# Substitutions in a minibinder against an antitermination regulator

The target was an antitermination regulator from Eubacteriales, possibly a single domain of it.

Target sequence: MPNVIVAFSKQENGKNIRNILVKNGFHVVAVCTSGAQILAAAGELDRGIVVGGGKFQDMVYGEVCRLLPEEFSMLVVAQAAMFGDDTPENAMLLPMPLRVHELVSTLEMMIQTQERRHRRRRRMPKARSREELELIDRAKEMLMDRNHMTEDEAHRYIQKCSMSNGSSLVETAEMIISLIA

Starting binder sequence: MSSSSSSDKRRKSRRVFRYYRIYRRLERRVEELEQNPSLYSPRTLRNYRKILEEFRELFREKYREFQ

Co-folded model of the target and the binder:
Amino acid sequence: MPNVIVAFSKQENGKNIRNILVKNGFHVVAVCTSGAQILAAAGELDRGIVVGGGKFQDMVYGEVCRLLPEEFSMLVVAQAAMFGDDTPENAMLLPMPLRVHELVSTLEMMIQTQERRHRRRRRMPKARSREELELIDRAKEMLMDRNHMTEDEAHRYIQKCSMSNGSSLVETAEMIISLIA
Amino acid sequence: MSSSSSSDKRRKSRRVFRYYRIYRRLERRVEELEQNPSLYSPRTLRNYRKILEEFRELFREKYREFQ
């Protein structure tokens, strides 16, 4: 069941959209009123779709789209005048006045597209760049210096964190540097 | 004991990385805003810095729970 976050600056609008989506069989996991709330809800989920308005107290839809994890897309429901020339790659724009069947069919299409992308994320393995190798080495050096690890212990620690998280060695190294620094 | 703890630990670990990725995106965005002060109001920048700090703490909290 795909996860849907509903987000509108006015909570009553969010509750109304949630009720429409639930009635049409969608799994709404949160009703948010700000960009910060959307991002916090997204952190708890593997993937999903945000159905929301164009403007919040803290940010506009374009900013939400920039900050959302890669596994998220946004269906923006707003007055057409609010839409700029550039549509974020992870957004679909649905102008008001809202028709329920357009909302439902657009959301269904977005879910299908997201599932197709998820299945097709296989890529040819590629060699790490020099910058990536240097980042991993920096993380090892910090673990050796501050946690008194040998190079082998630091290497195995980074590998273990990467495997348990399903994250790349580079991303794991970046996280470790961020926590220590 | 340890087998149920191991599955829970992997789930919490994945959550830590999701929060880390959001935090990093926020951090990069704040840097961009700081480099382009004529495009954004000072209130916008202060607001994003506040959100960044909240997510920094949230990411660190999730990491502590994972440990």

All structures and binding outcomes described here were computed predictions, and none was measured.

## 1. R25M

R25M, in the binder's first helix, underperformed the starting design in silico. Arg25 had hydrogen-bonded to the backbone of target Arg66 and rested against Leu67 and Leu68. Methionine only grazed Arg66 and Leu67, and its inability to donate a side-chain hydrogen bond may explain the loss. The starting design remained the template.

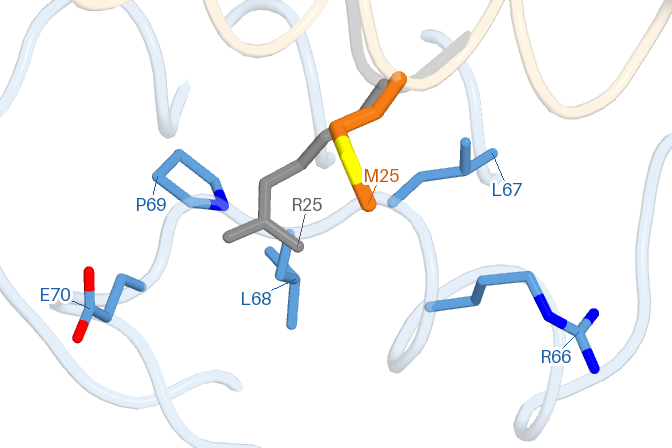
R25M near target Arg66, Leu67 and Leu68, with the old side chain in gray, the new one in orange and target residues in blue. Throughout, dashed lines are the polar contacts of just the one model drawn; the text follows the consensus of the predictions, so the two can differ.

## 2. L58K

In the second helix, L58K was predicted to be strongly beneficial. Leucine and lysine alike made only glancing contact with target Ala40, so the contacts did not explain the gain. Lysine may suit a partly exposed position better than a hydrophobic side chain does. This design became the template.

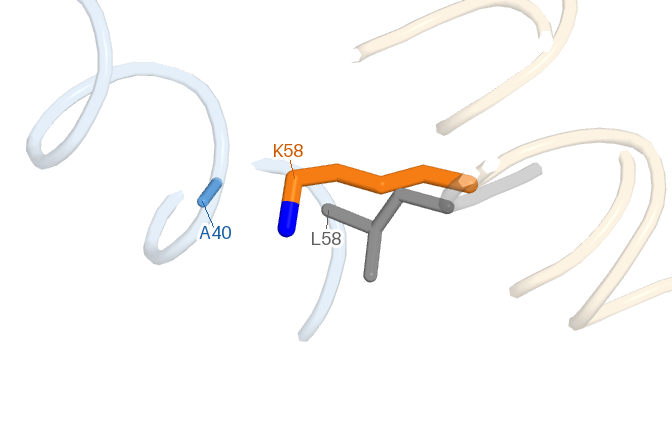
L58K beside target Ala40.

## 3. R10H and R29Q

Together, R10H and R29Q were predicted to be neutral. In the first helix, His10 lay against target Ser164 as arginine had. Arg29 had formed a salt bridge with target Glu63 while sitting near the like-charged Arg66, whereas glutamine merely brushed both. Removing an attraction and a repulsion together may have roughly cancelled out. Neither substitution was kept.

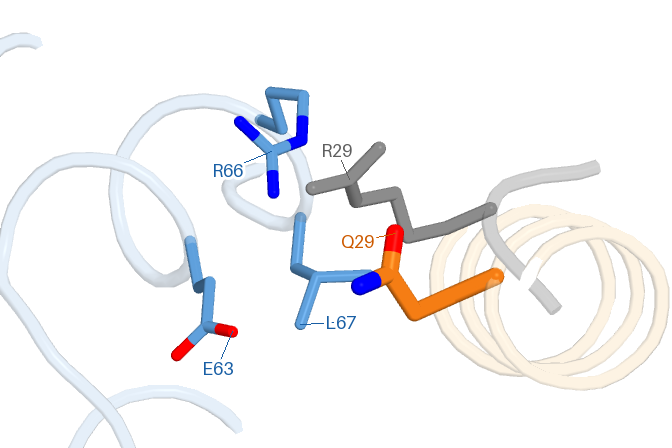
R29Q with target Glu63, Arg66 and Leu67.

## 4. R15Y

The design carrying R15Y underperformed the template by a wide margin in silico. Tyrosine still touched target Glu44 but could not replace the salt bridge made by Arg15. Its neighbors in the first helix, Arg14 and Arg18, also lost their salt bridges to target Asp46. The ring seemed to disturb polar pairing across this acidic patch, and it was not retained.

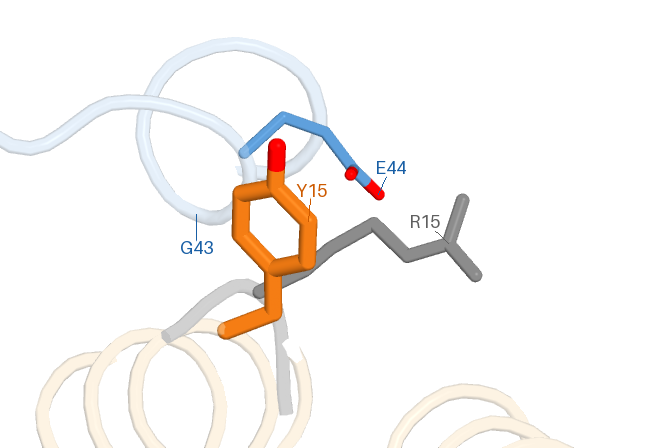
R15Y beside target Gly43 and Glu44.

## 5. I22W

I22W was predicted to be severely deleterious. From the first helix, Ile22 had nestled against target Leu39 and Pro69. With tryptophan, the binder could not be placed reliably, leaving no new contacts to interpret. The indole was plausibly too large for this hydrophobic site, and the template kept isoleucine.

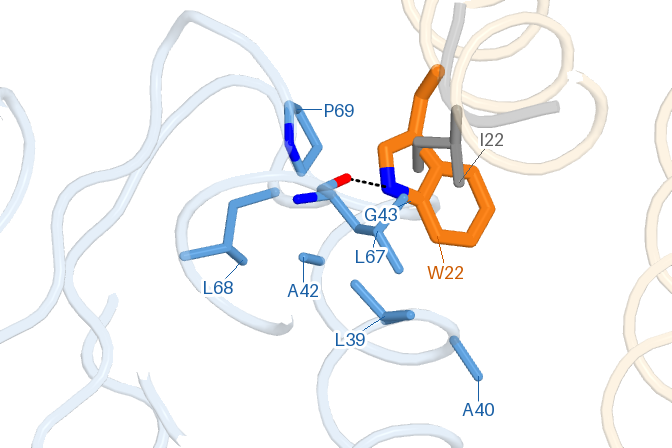
I22W among target residues including Leu39, Ala42 and Pro69.

## 6. Y63W

Y63W performed on a par with the template in silico. Tyr63, late in the binder's second helix, had hydrogen-bonded to target Tyr157 and leaned on Met175 and Leu179. Tryptophan gave up the hydrogen bond, kept the hydrophobic contacts and added packing against Tyr157 and Cys161. The site appeared to have room for a larger ring without rewarding it, so tyrosine stayed.

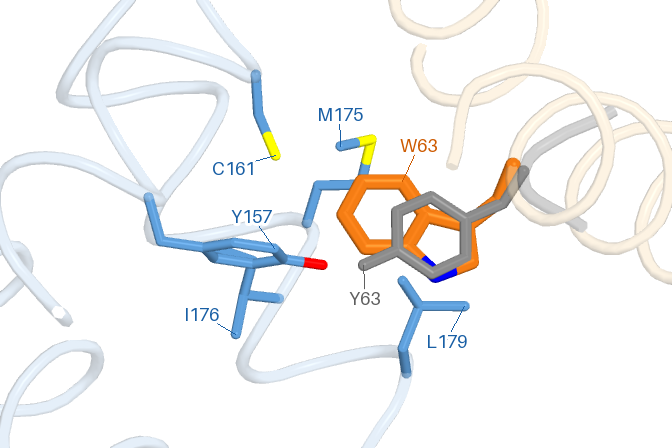
Y63W with target Tyr157, Cys161, Met175 and Leu179.

## 7. R14M and R15H

The pairing of R14M and R15H was predicted to be deleterious. Arg14 had formed a salt bridge with target Asp46 and touched Asn165, while Arg15 had paired with Glu44. Met14 only skimmed target Glu174, and His15 found no stable partner. The binder shifted, its Phe17 leaving target Asn165 and Ser167 for Glu131, Glu132 and Val170. The arginines may have helped fix its position, though their roles could not be separated. Both were left in the template.

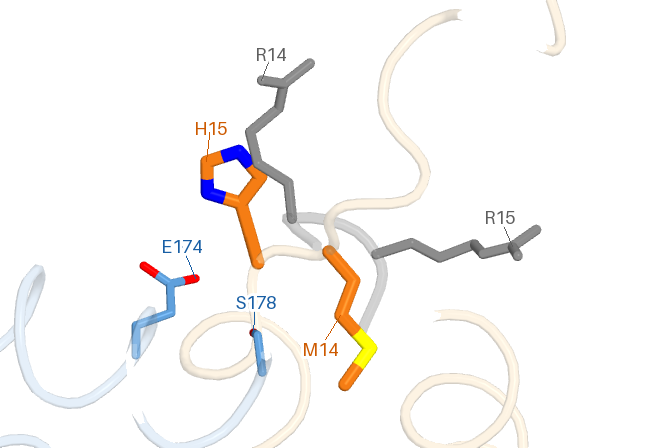
R14M and R15H near target Glu174 and Ser178, with the old binder laid onto the new pose.

## 8. I51F

With I51F, the design fell far short of the template in silico. Ile51, in the second helix, had contacted target Ala36 and Asp58. Phenylalanine kept Ala36 but exchanged Asp58 for Leu39 and Met59. Meanwhile, binder Phe55 lost target Ala40, and binder Arg14 lost its salt bridge to Asp46. The ring may have gained its hydrophobic contacts by displacing others, and it was dropped.

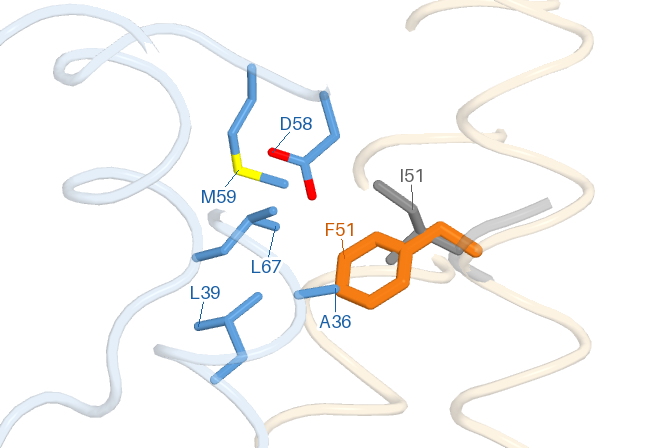
I51F among target Ala36, Leu39, Asp58 and Met59.

## 9. Y19L

A large deleterious effect was predicted for Y19L. In the first helix, Tyr19 had covered target Gly43 and Glu44, hydrogen-bonding to Glu44 and the Ala40 backbone. Leucine reached only Gly43. The binder's Lys62 also lost its salt bridge to Glu44, and its Tyr63 lost the hydrogen bond to target Tyr157. A branched side chain probably covered this shallow helical surface less well than a flat ring. The template was unchanged.

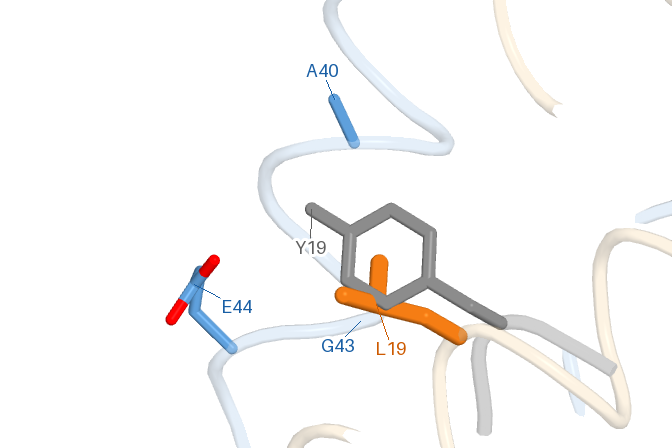
Y19L over target Ala40, Gly43 and Glu44.

## 10. I22S and R60I

Combined, I22S and R60I markedly underperformed in silico. Ile22 had sat against target Leu39 and Pro69, and Arg60, in the second helix, had hydrogen-bonded to the backbone of target Leu179. The new design yielded no dependable arrangement of the complex. Serine offers little hydrophobic surface and isoleucine has no side-chain donor, so either substitution could have been responsible. Neither was carried forward.

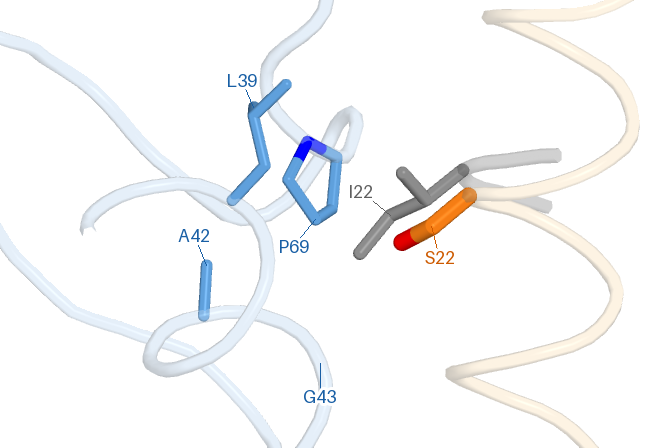
I22S near target Leu39, Ala42, Gly43 and Pro69.

## 11. Y19F and R25K

The design with Y19F and R25K outperformed the template in silico. Phe19 lacked tyrosine's hydrogen bonds but lay across target Ala40, Gly43 and Glu44, suggesting that the ring mattered more than the hydroxyl. Lys25 kept the contact with target Leu67 and hydrogen-bonded to the backbone of Leu68 instead of Arg66. Unlike methionine, it preserved a charged donor beside this helix end. Binder Phe55 also gained contact with target Ala36.

Neither substitution was tested alone, so the credit belonged to the pair. Both joined L58K in the new template.

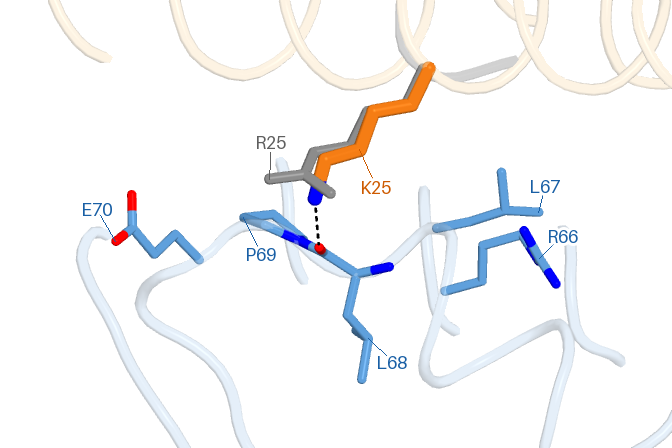
R25K beside target Arg66, Leu67 and Leu68.

## 12. F19W

F19W was predicted to be neutral. Tryptophan covered target Ala40, Gly43 and Glu44 as phenylalanine had, and added hydrogen bonds to Glu44 and the Gly43 backbone. Against that, the links from binder Lys62 to target Glu44 and from binder Tyr63 to target Tyr157 disappeared. The same links had been lost with Y19L, which pointed to the missing ring as the likelier cause of that earlier decline. Phe19 was retained.

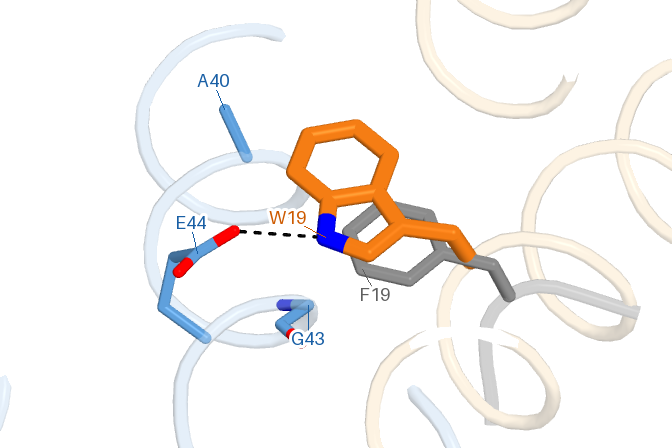
F19W over target Ala40, Gly43 and Glu44.

## 13. R15Q and Y48R

R15Q with Y48R matched the template in silico. Gln15 replaced the salt bridge to target Glu44 with hydrogen bonds to that residue's side chain and backbone. In the second helix, Tyr48 had hydrogen-bonded to target Glu63; arginine formed a salt bridge there and bonded to the Asp58 backbone. A flexible polar side chain may have sufficed at position 15, although Arg48 could have masked a loss. The pair was not adopted.

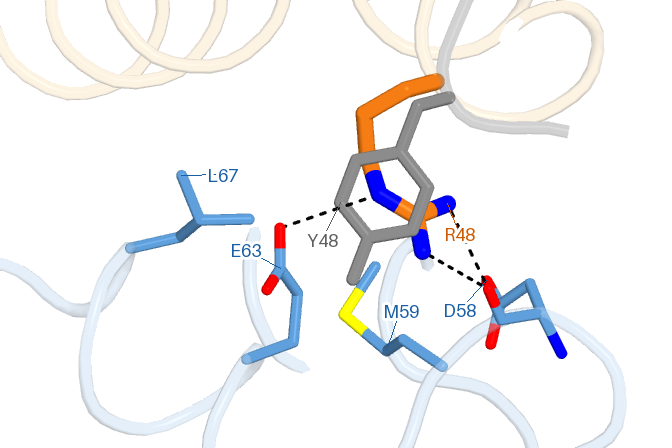
Y48R with target Asp58, Met59 and Glu63.

## 14. F55I

The predicted effect of F55I was neutral. Phe55, in the second helix, had spanned target Ala36, Leu39 and Ala40, while isoleucine kept only Leu39. Hydrophobic contact with that leucine may have been enough, with the alanines adding little. The template kept Phe55.

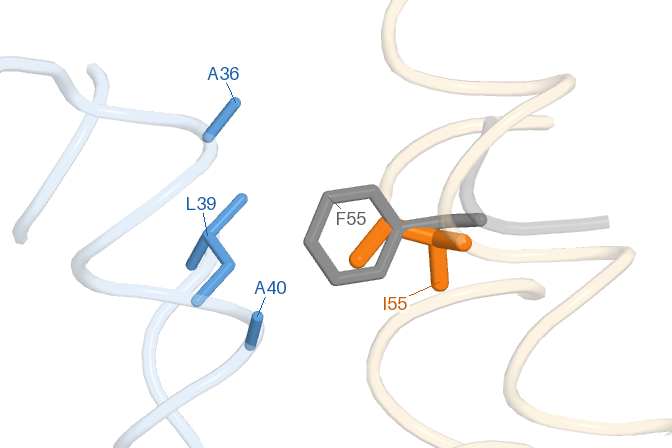
F55I beside target Ala36, Leu39 and Ala40.

## 15. R15G and R18S

R15G and R18S were jointly predicted to be deleterious. Glycine gave up the salt bridge to target Glu44. Arg18 had paired with target Asp46 and hydrogen-bonded to the backbone of Gly43, Glu44 and Leu45, of which serine kept only the Leu45 bond. Binder Phe19 also lost Ala40 and Glu44. The short residues probably left the acidic patch poorly engaged, and glycine may have loosened the helix. Their effects were not isolated, and both were discarded.

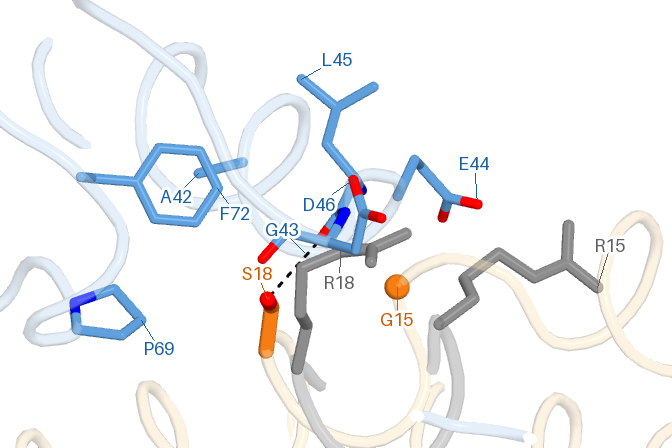
R18S and R15G near target Gly43, Glu44, Leu45 and Asp46.

## 16. Y63F

In silico, Y63F came out about level with the template. Phenylalanine stayed against target Leu179 but lost tyrosine's contact with Met175 and its hydrogen bond to Tyr157. Together with Y63W, this suggested that the hydrogen bond was dispensable when a ring remained beside Leu179. Tyrosine stayed in the binder.

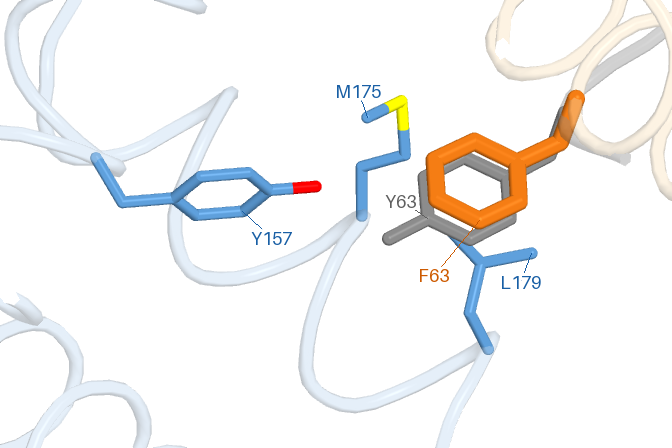
Y63F with target Tyr157, Met175 and Leu179.

## 17. L26Y

L26Y was predicted to be strongly deleterious. In the first helix, both leucine and tyrosine rested on target Leu67, while farther away binder Val16 lost contact with target Met175. These small changes did not account for the size of the decline, although the longer, more polar side chain may have fitted poorly against Leu67. The substitution was not kept.

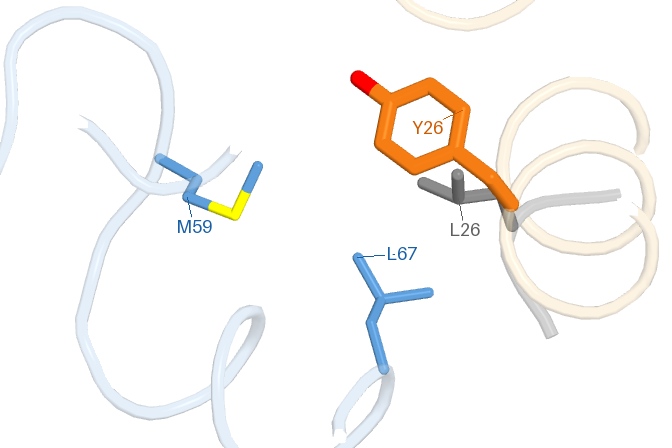
L26Y beside target Met59 and Leu67.

## What the predictions favored

The best design was the one from trial 11, carrying Y19F, R25K and L58K. It far outperformed the starting design in silico, and its interface was predicted with confidence.

Final binder sequence: MSSSSSSDKRRKSRRVFRFYRIYRKLERRVEELEQNPSLYSPRTLRNYRKILEEFREKFREKYREFQ

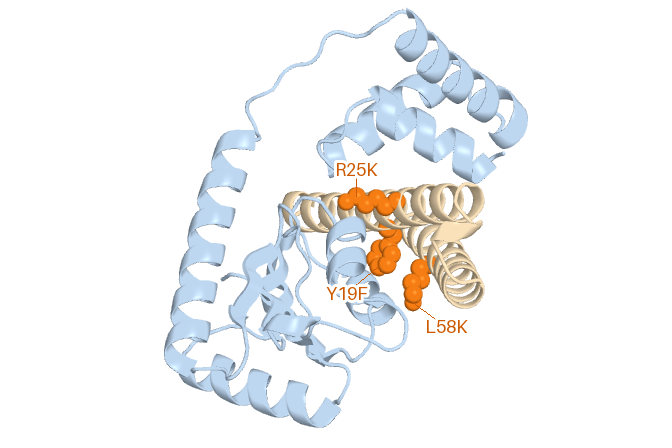
The final complex, with the target in pale blue, the binder in pale orange and side chains that differ from the start as orange spheres.

The predictions favored an aromatic ring at binder position 19, over target Ala40, Gly43 and Glu44, and medium-sized aliphatic residues at 22, 26 and 51, facing target Leu39, Leu67 and Asp58 respectively. They also favored long polar side chains at 14, 15 and 18, with arginine pairing well with target Glu44 and Asp46. A charged donor suited position 25, beside the target backbone from Arg66 to Leu68. Lysine was strongly preferred to leucine at 58, for reasons the contacts did not reveal.

Binder position 55 accepted phenylalanine or isoleucine, and position 63 accepted each aromatic residue tried. Binder Phe17, Tyr20 and Phe59 contacted target Met175 and its neighbors but were never varied, so their requirements remained unknown.

The changes to avoid, by these predictions, were bulky rings at binder positions 15, 22, 26 and 51, leucine at 19, methionine at 25, and removing arginines in pairs from the target's acidic patch.